The target is pyrimidine/purine nucleoside phosphorylase from Synergistota.

Target sequence: MNVIKNVDIAVNANVYNDGKVTSRTFWTKEGMKKTIGILLPGRYSFSTDGEEKVEITSGFIEVKIHPSCSWVRYGEGEFYVLPASTSFELQCKEIVEYVCSYSNN

Starting nanobody, numbered sequentially along the chain: EVQLVESGGGLVKPGGSLRLSCAASGRTSGIGVMAWFRQAPGKEREFVSAITSNGRAIYADSVKGRFTISRDNAKNSLYLQMNSLRAEDTAVYYCAASNGVLITTLESSYRYWGQGTLVTVSS

This is the structural model for those sequences.
Amino acid sequence: MNVIKNVDIAVNANVYNDGKVTSRTFWTKEGMKKTIGILLPGRYSFSTDGEEKVEITSGFIEVKIHPSCSWVRYGEGEFYVLPASTSFELQCKEIVEYVCSYSNN
Amino acid sequence: EVQLVESGGGLVKPGGSLRLSCAASGRTSGIGVMAWFRQAPGKEREFVSAITSNGRAIYADSVKGRFTISRDNAKNSLYLQMNSLRAEDTAVYYCAASNGVLITTLESSYRYWGQGTLVTVSS
């Protein structure tokens, strides 16, 4: 069982798409901002503010990062990077769980 | 609970300008993305523009270059400067907010909504 210890955690969740995409913000003891979340099966479109590194902890997700037209599949233990100020789409046929890290570049 | 209240709507001639304001009150800590949506008579509500707490903005194609979104985090206020207004911009304009950091054009991703302010563009 993977555990992230000794964190500050936001008491309110981030909720998108009527609850089909949710996450919770937390900060490590080093002050690193992260979110941990769930996607229900579906297809979703978002844009980033800053750069995000997304580590998949359960399930399989397909990601299409504008301007590419190609879907790339990621499963448990894999990660992808979303550049800052970038539009992307996600799709999954099963529940996906993830941890997202944020950087300010 | 967050309350959003829009103001600044009115009647304006084509080619004119208006500036909309939205004041947020209540539990405003944790508001992430703020947005404007609009609903013309007999149509579905549509995305206009959104802005993050860091100032990154996106726009619907139909308003790019004419509208400018901005926010003042200290005042918990959102603004929309609308220039070069056209008849098709006539709508009730709604202020919306989410507590997430991701920008989305889908209204189902915004938790908080104002009651709207009417903008009429007519000769």

Every structure and outcome here is a computed prediction, and none has been checked at the bench.

How does R27L with L102G look for binding?

Prediction: Poor; modelled binding deteriorates sharply. In the starting binder, R27 only grazes the target's N12, while L102 in CDR3 nestles against the target's Y16, F46, T48 and F88. The variant cannot be placed reliably. Stripping the side chain from that largely aromatic pocket is the likelier cause, though the two mutations are not tested separately.

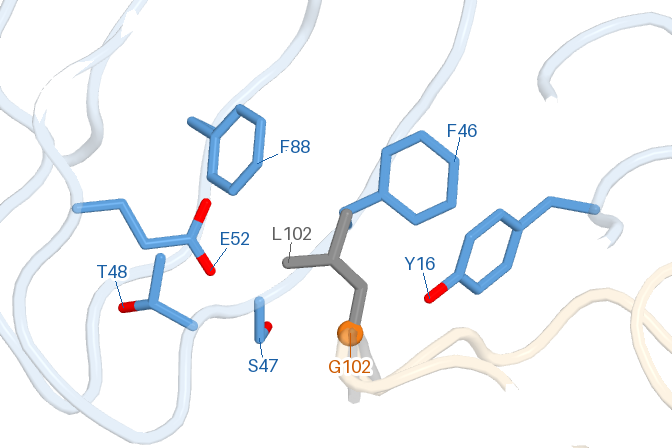
L102G laid onto the earlier design's pose, with the old side chain in gray, the new residue in orange and target residues including Y16, F46 and F88 in blue. Each close-up shows one of several predicted models, with close polar atoms joined by dashes; some don't hold up in repeat predictions, and the text doesn't count them.

What's the call on L102F with I103L: keep, cut or indifferent?

Prediction: Cut; computed binding is far worse. The binder's I103 lies against the target's S47, and their backbones share a hydrogen bond. Both mutations preserve hydrophobic character, yet no dependable pose emerges, which suggests that shape matters along this stretch.

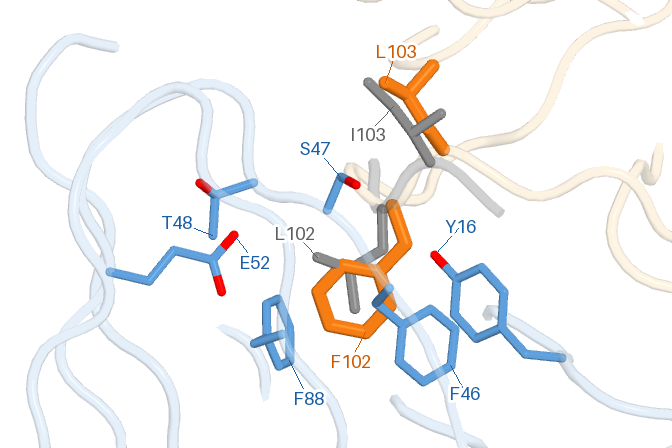
L102F and I103L beside the target's Y16, F46, S47 and F88.

Does T52H improve binding to the target?

Prediction: No, it is expected to make binding much worse. The binder's T52, in CDR2, rests against the target's D49 and hydrogen-bonds to it. With histidine there is no convincing bound arrangement, perhaps because the ring needs more room than this spot offers.

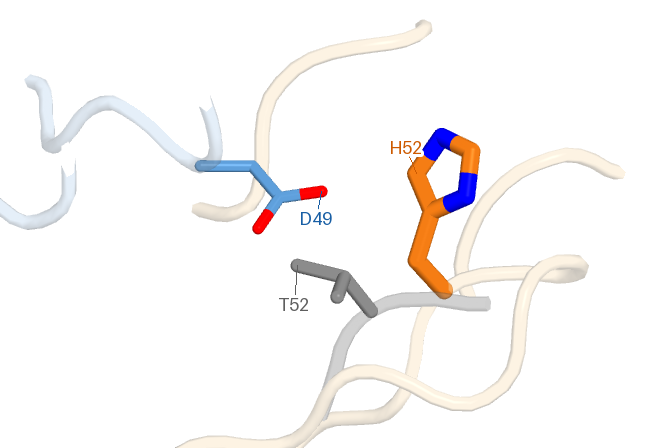
T52H next to the target's D49.

Could N54R raise the binder's affinity?

Prediction: Yes, predicted affinity improves. Asparagine hydrogen-bonds to the target's D49, whereas arginine leans against it without that bond. A positive charge near the acidic side chain may more than repay the loss. N54R enters the working design.

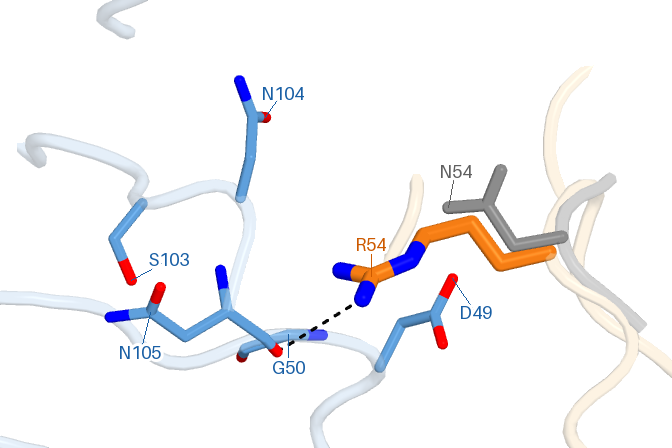
N54R with the target's D49, G50 and N104.

Should N99Q with L102K go into affinity maturation?

Prediction: No; the pair seems to undermine modelled binding severely. In the working design, N99 hydrogen-bonds to the backbone of the target's A13, and L102 occupies the aromatic pocket. The variant finds no trustworthy pose. Burying lysine's charge could be costly, but the longer glutamine may also contribute.

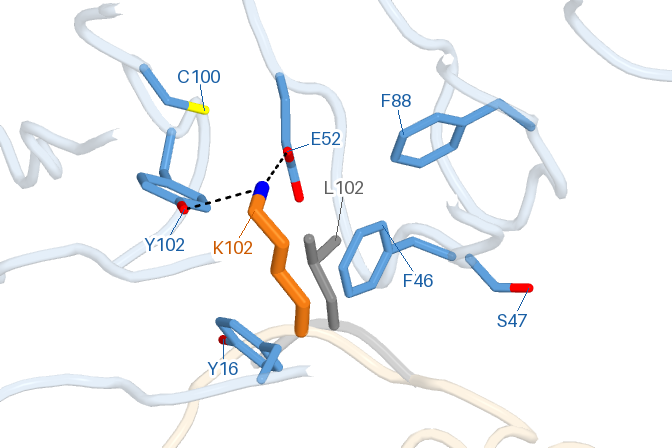
L102K among the target's Y16, F46, E52 and F88.

With R56S, is binding tightened or loosened?

Prediction: Seemingly neither, as computed. Arginine rests on the target's S85, while serine hydrogen-bonds to both S85 and D49 of the target. Elsewhere, the binder's N99 loses its bond to the target's A13, so gains and losses may cancel. The working design keeps R56.

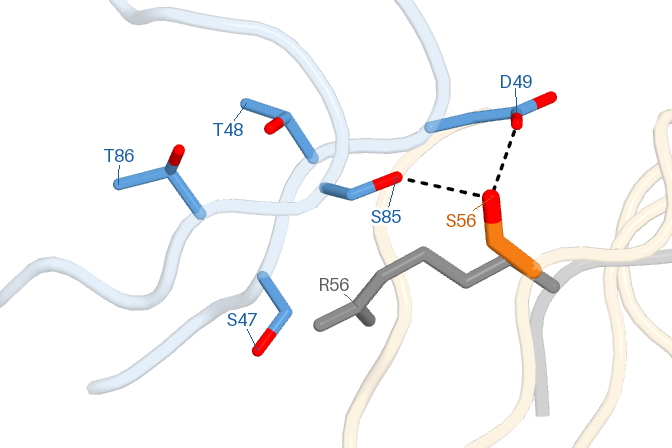
R56S near the target's D49 and S85.

How does L102F look when paired with L106Y?

Prediction: Poor; expected binding falls steeply. The binder's L106 only brushes the target's N17, while L102 sits in the pocket. With rings at both positions, the binder's placement becomes uncertain, leaving no new contacts to show which mutation is responsible.

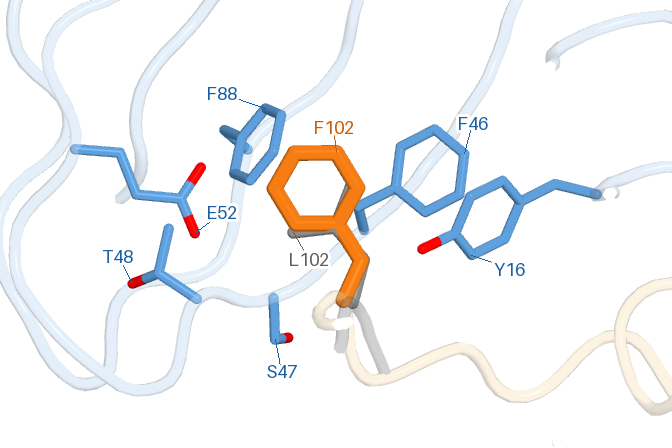
L102F with the target's Y16, F46, T48 and F88.

Keep, cut or indifferent on R56Y with L102F?

Prediction: Cut; predicted binding worsens. Tyrosine lies on the target's S85 much as arginine does. Phenylalanine retains the pocket's aromatic contacts but trades the target's T48 for E52, and the binder's N99 loses its bond to the target's A13. A rigid ring may fit this pocket less comfortably than leucine.

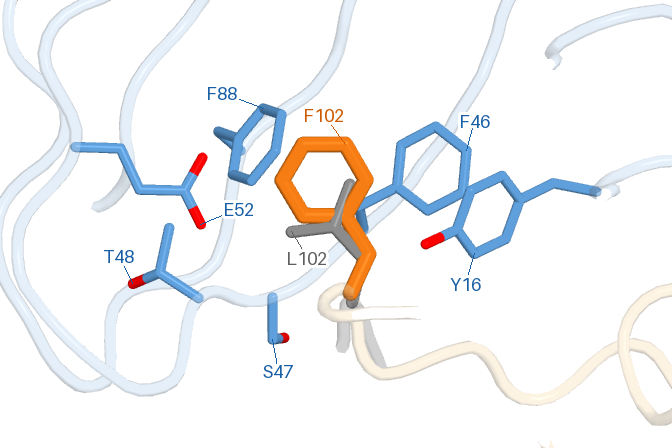
L102F amid the target's Y16, F46, E52 and F88.

Does R56H with N99D improve binding?

Prediction: No, it's roughly neutral in the model. Histidine maintains contact with the target's S85. Aspartate gives up the hydrogen bond to the target's A13, and the binder's I103 eases away from the target's S47. Neither lost contact appears essential here, and the working design stays as it is.

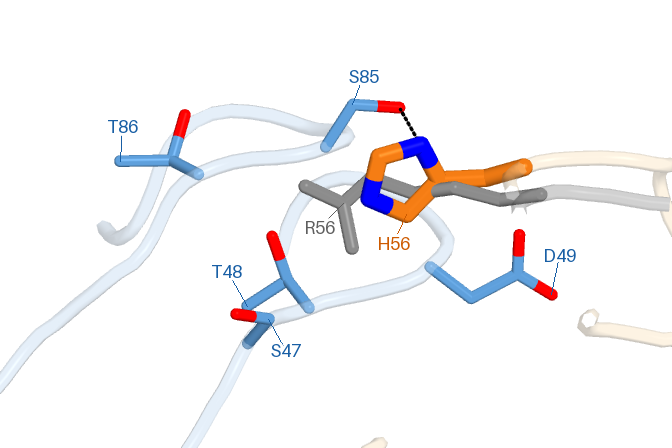
R56H beside the target's D49, S85 and T86.

Would R56Y with L102R improve affinity?

Prediction: No, computed affinity is about steady. Tyrosine touches the target's D49 as well as S85. Arginine stays among the pocket's rings and forms a salt bridge with the target's E52, but leucine's backbone hydrogen bond to the target's Y16 is gone, as is the snug fit of binder I103 on target S47. Pairing with E52 may make the charge tolerable. Neither mutation is adopted from this variant.

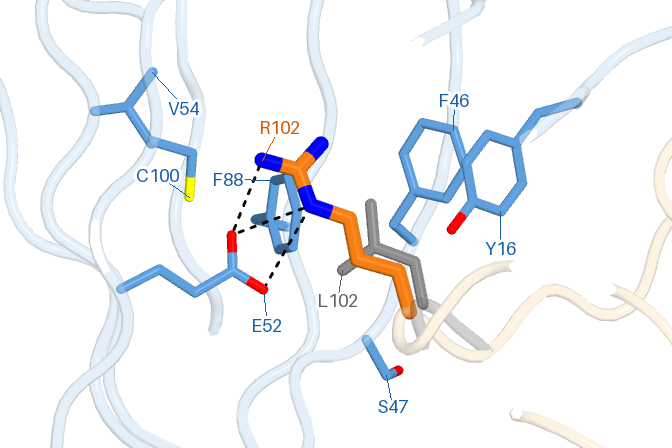
L102R with the target's Y16, F46, E52 and F88.

Does R56Y with L106D belong in an affinity-maturation round?

Prediction: Yes; it seems to boost modelled binding. Tyrosine keeps the contact with the target's S85 and adds a hydrogen bond to its backbone. Aspartate settles against the target's N17, which leucine hardly reaches, and plausibly suits that polar neighbour better. The credit cannot be divided, and both mutations join N54R in the working design.

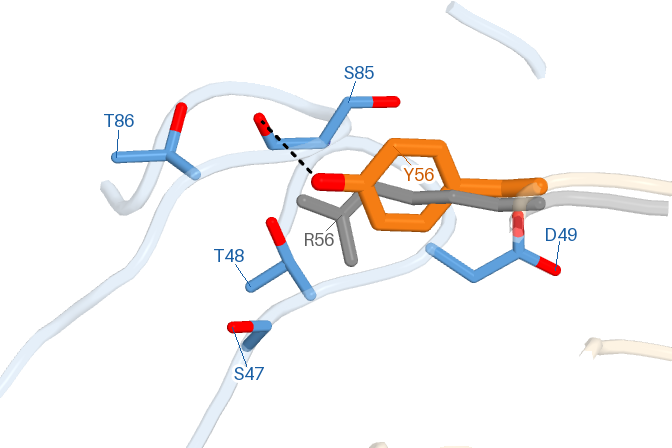
R56Y alongside the target's D49, S85 and T86.

Does T104L tighten or loosen binding?

Prediction: It loosens predicted binding a great deal. The binder's T104 sits against the target's F46, and leucine might seem a natural partner for that ring. Yet the variant has no reliable pose, so threonine's compact shape or its hydroxyl may matter more than extra hydrophobic surface.

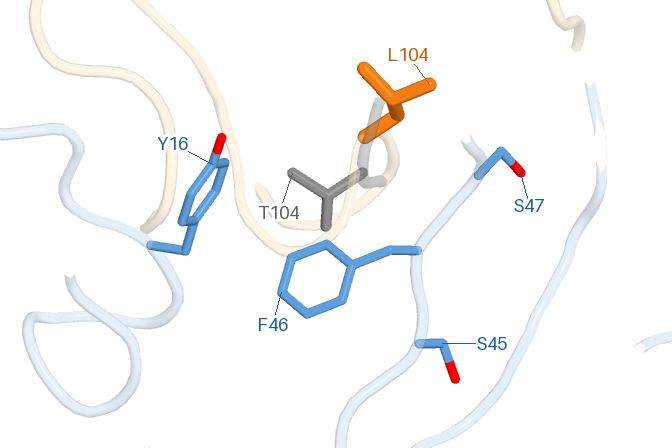
T104L laid onto the earlier design's pose, near the target's S45, F46 and S47.

How does Y56N with L102R look for binding?

Prediction: Unremarkable, with computed binding about unchanged. Asparagine exchanges tyrosine's contacts with the target's S85 for a hydrogen bond to the target's D49. Arginine again gains a salt bridge to the target's E52 while losing the backbone bond to its Y16. These look like even trades, and the working design retains Y56 and L102.

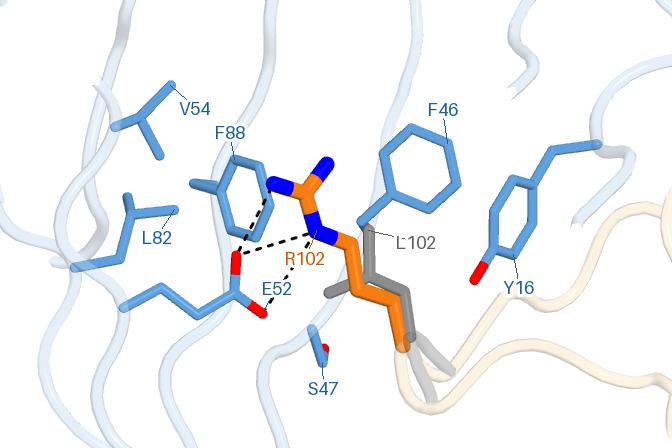
L102R surrounded by the target's Y16, F46, E52 and F88.

What's the verdict on T52N with R54E: keep, cut or indifferent?

Prediction: Cut; modelled binding worsens. Asparagine still hydrogen-bonds to the target's D49 but lacks threonine's close fit. Arginine lies against the target's D49 and N104, whereas glutamate scarcely meets D49, possibly because like charges repel. Despite some new contacts elsewhere, the binder's L102 also loses touch with the target's T48 and F88.

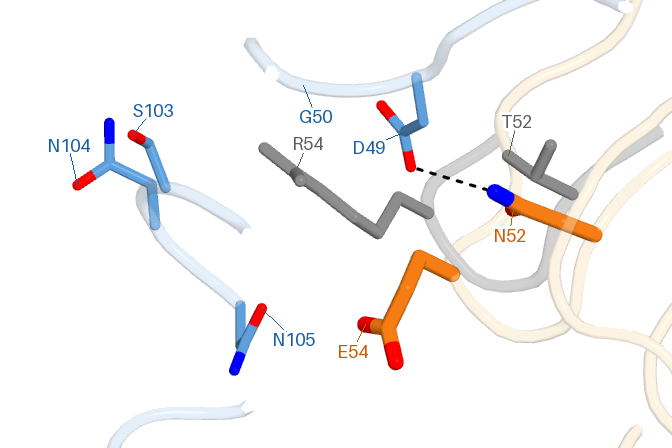
R54E and T52N near the target's D49, G50 and N104.

Does T52G with V101N improve binding?

Prediction: Yes, expected binding improves greatly. Glycine surrenders threonine's hydrogen bond to the target's D49, but the backbones of the binder's S53 and R54 now bond to that aspartate, as though the loop were freed to close around it. Asparagine keeps valine's backbone bond to the target's Y16 and its contact with the target's Y102, adding hydrogen bonds to target K33 and Y102. Either mutation or both could drive the gain, and both enter the working design.

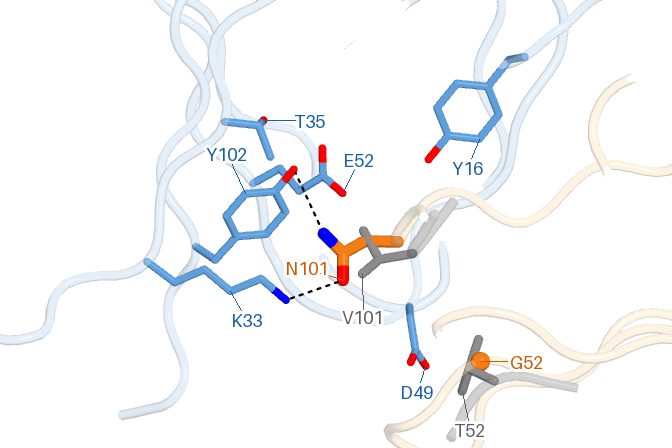
V101N and T52G with the target's Y16, K33, D49 and Y102.

Might I58N with D106Q improve affinity?

Prediction: No, predicted affinity drops. Binder position 58 only skims the target's S47 with either side chain, while glutamine loses aspartate's close contact with the target's N17. That loss may outweigh new CDR2 hydrogen bonds to the target's D49 and N105, although an effect of I58N cannot be excluded.

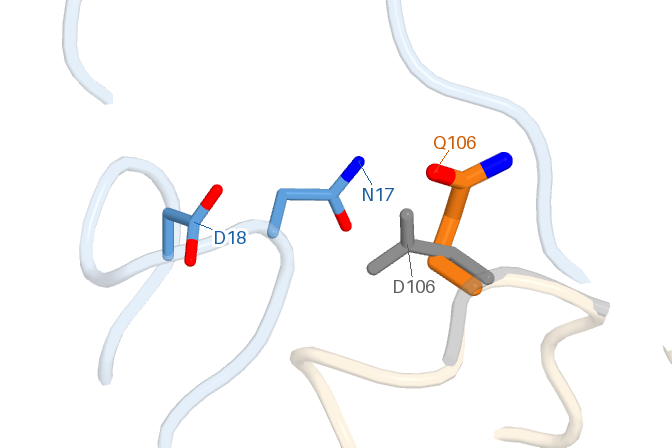
D106Q beside the target's N17 and D18.

Should S109R go into affinity maturation?

Prediction: No; it seems to undermine computed binding badly. Serine tucks against the target's Y16 and hydrogen-bonds to the backbone of its N17. Arginine keeps the Y16 contact but loses the bond. The binder's N99 and N101 also lose hydrogen bonds to the target's A13, Y16 and Y102, suggesting that the added bulk displaces part of CDR3.

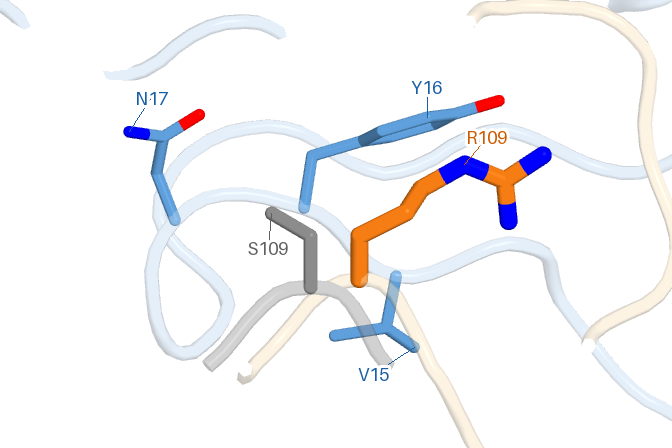
S109R next to the target's V15, Y16 and N17.

The best design overall carries T52G, N54R, R56Y, V101N and L106D. It is predicted to bind far better than the start, with a confidently modelled interface.

Final sequence: EVQLVESGGGLVKPGGSLRLSCAASGRTSGIGVMAWFRQAPGKEREFVSAIGSRGYAIYADSVKGRFTISRDNAKNSLYLQMNSLRAEDTAVYYCAASNGNLITTDESSYRYWGQGTLVTVSS

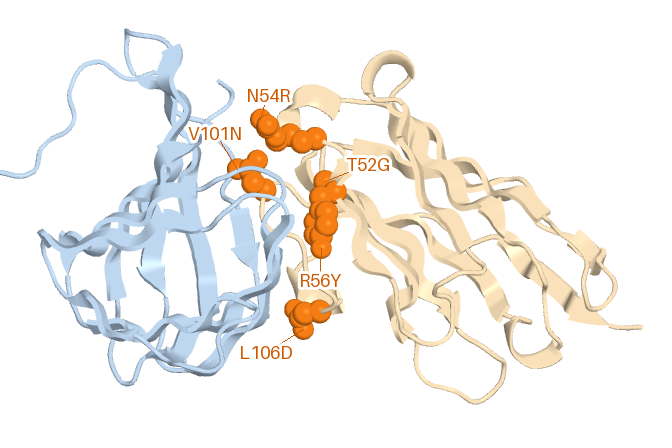
The whole final complex, with the target in pale blue, the binder in pale orange and side chains that differ from the start as orange spheres.

The predictions favor a binder whose CDR3 lies along the target's strands, with leucine at binder position 102 in the pocket formed by the target's Y16, F46, T48 and F88. Arginine appears tolerable there when it reaches the target's E52. Every variant with glycine, lysine or phenylalanine at that position fares worse, though each carries a second mutation. Around this anchor, the favored binder has I103 pairing backbones with the target's S47, a compact T104 against the target's F46 and a small S109 beside the target's Y16. Polar partners suit the edges: binder N101 for target K33 and Y102, and binder D106 for target N17.

In CDR2, the predictions favor a loop wrapped around the target's D49, with glycine at binder position 52 (seen only together with N101) and a positive arginine at 54. Position 56 is more forgiving, with tyrosine against the target's S85 in the best design. The changes to avoid on the binder are extra bulk at 52, 104 or 109 and, probably, a negative charge at 54.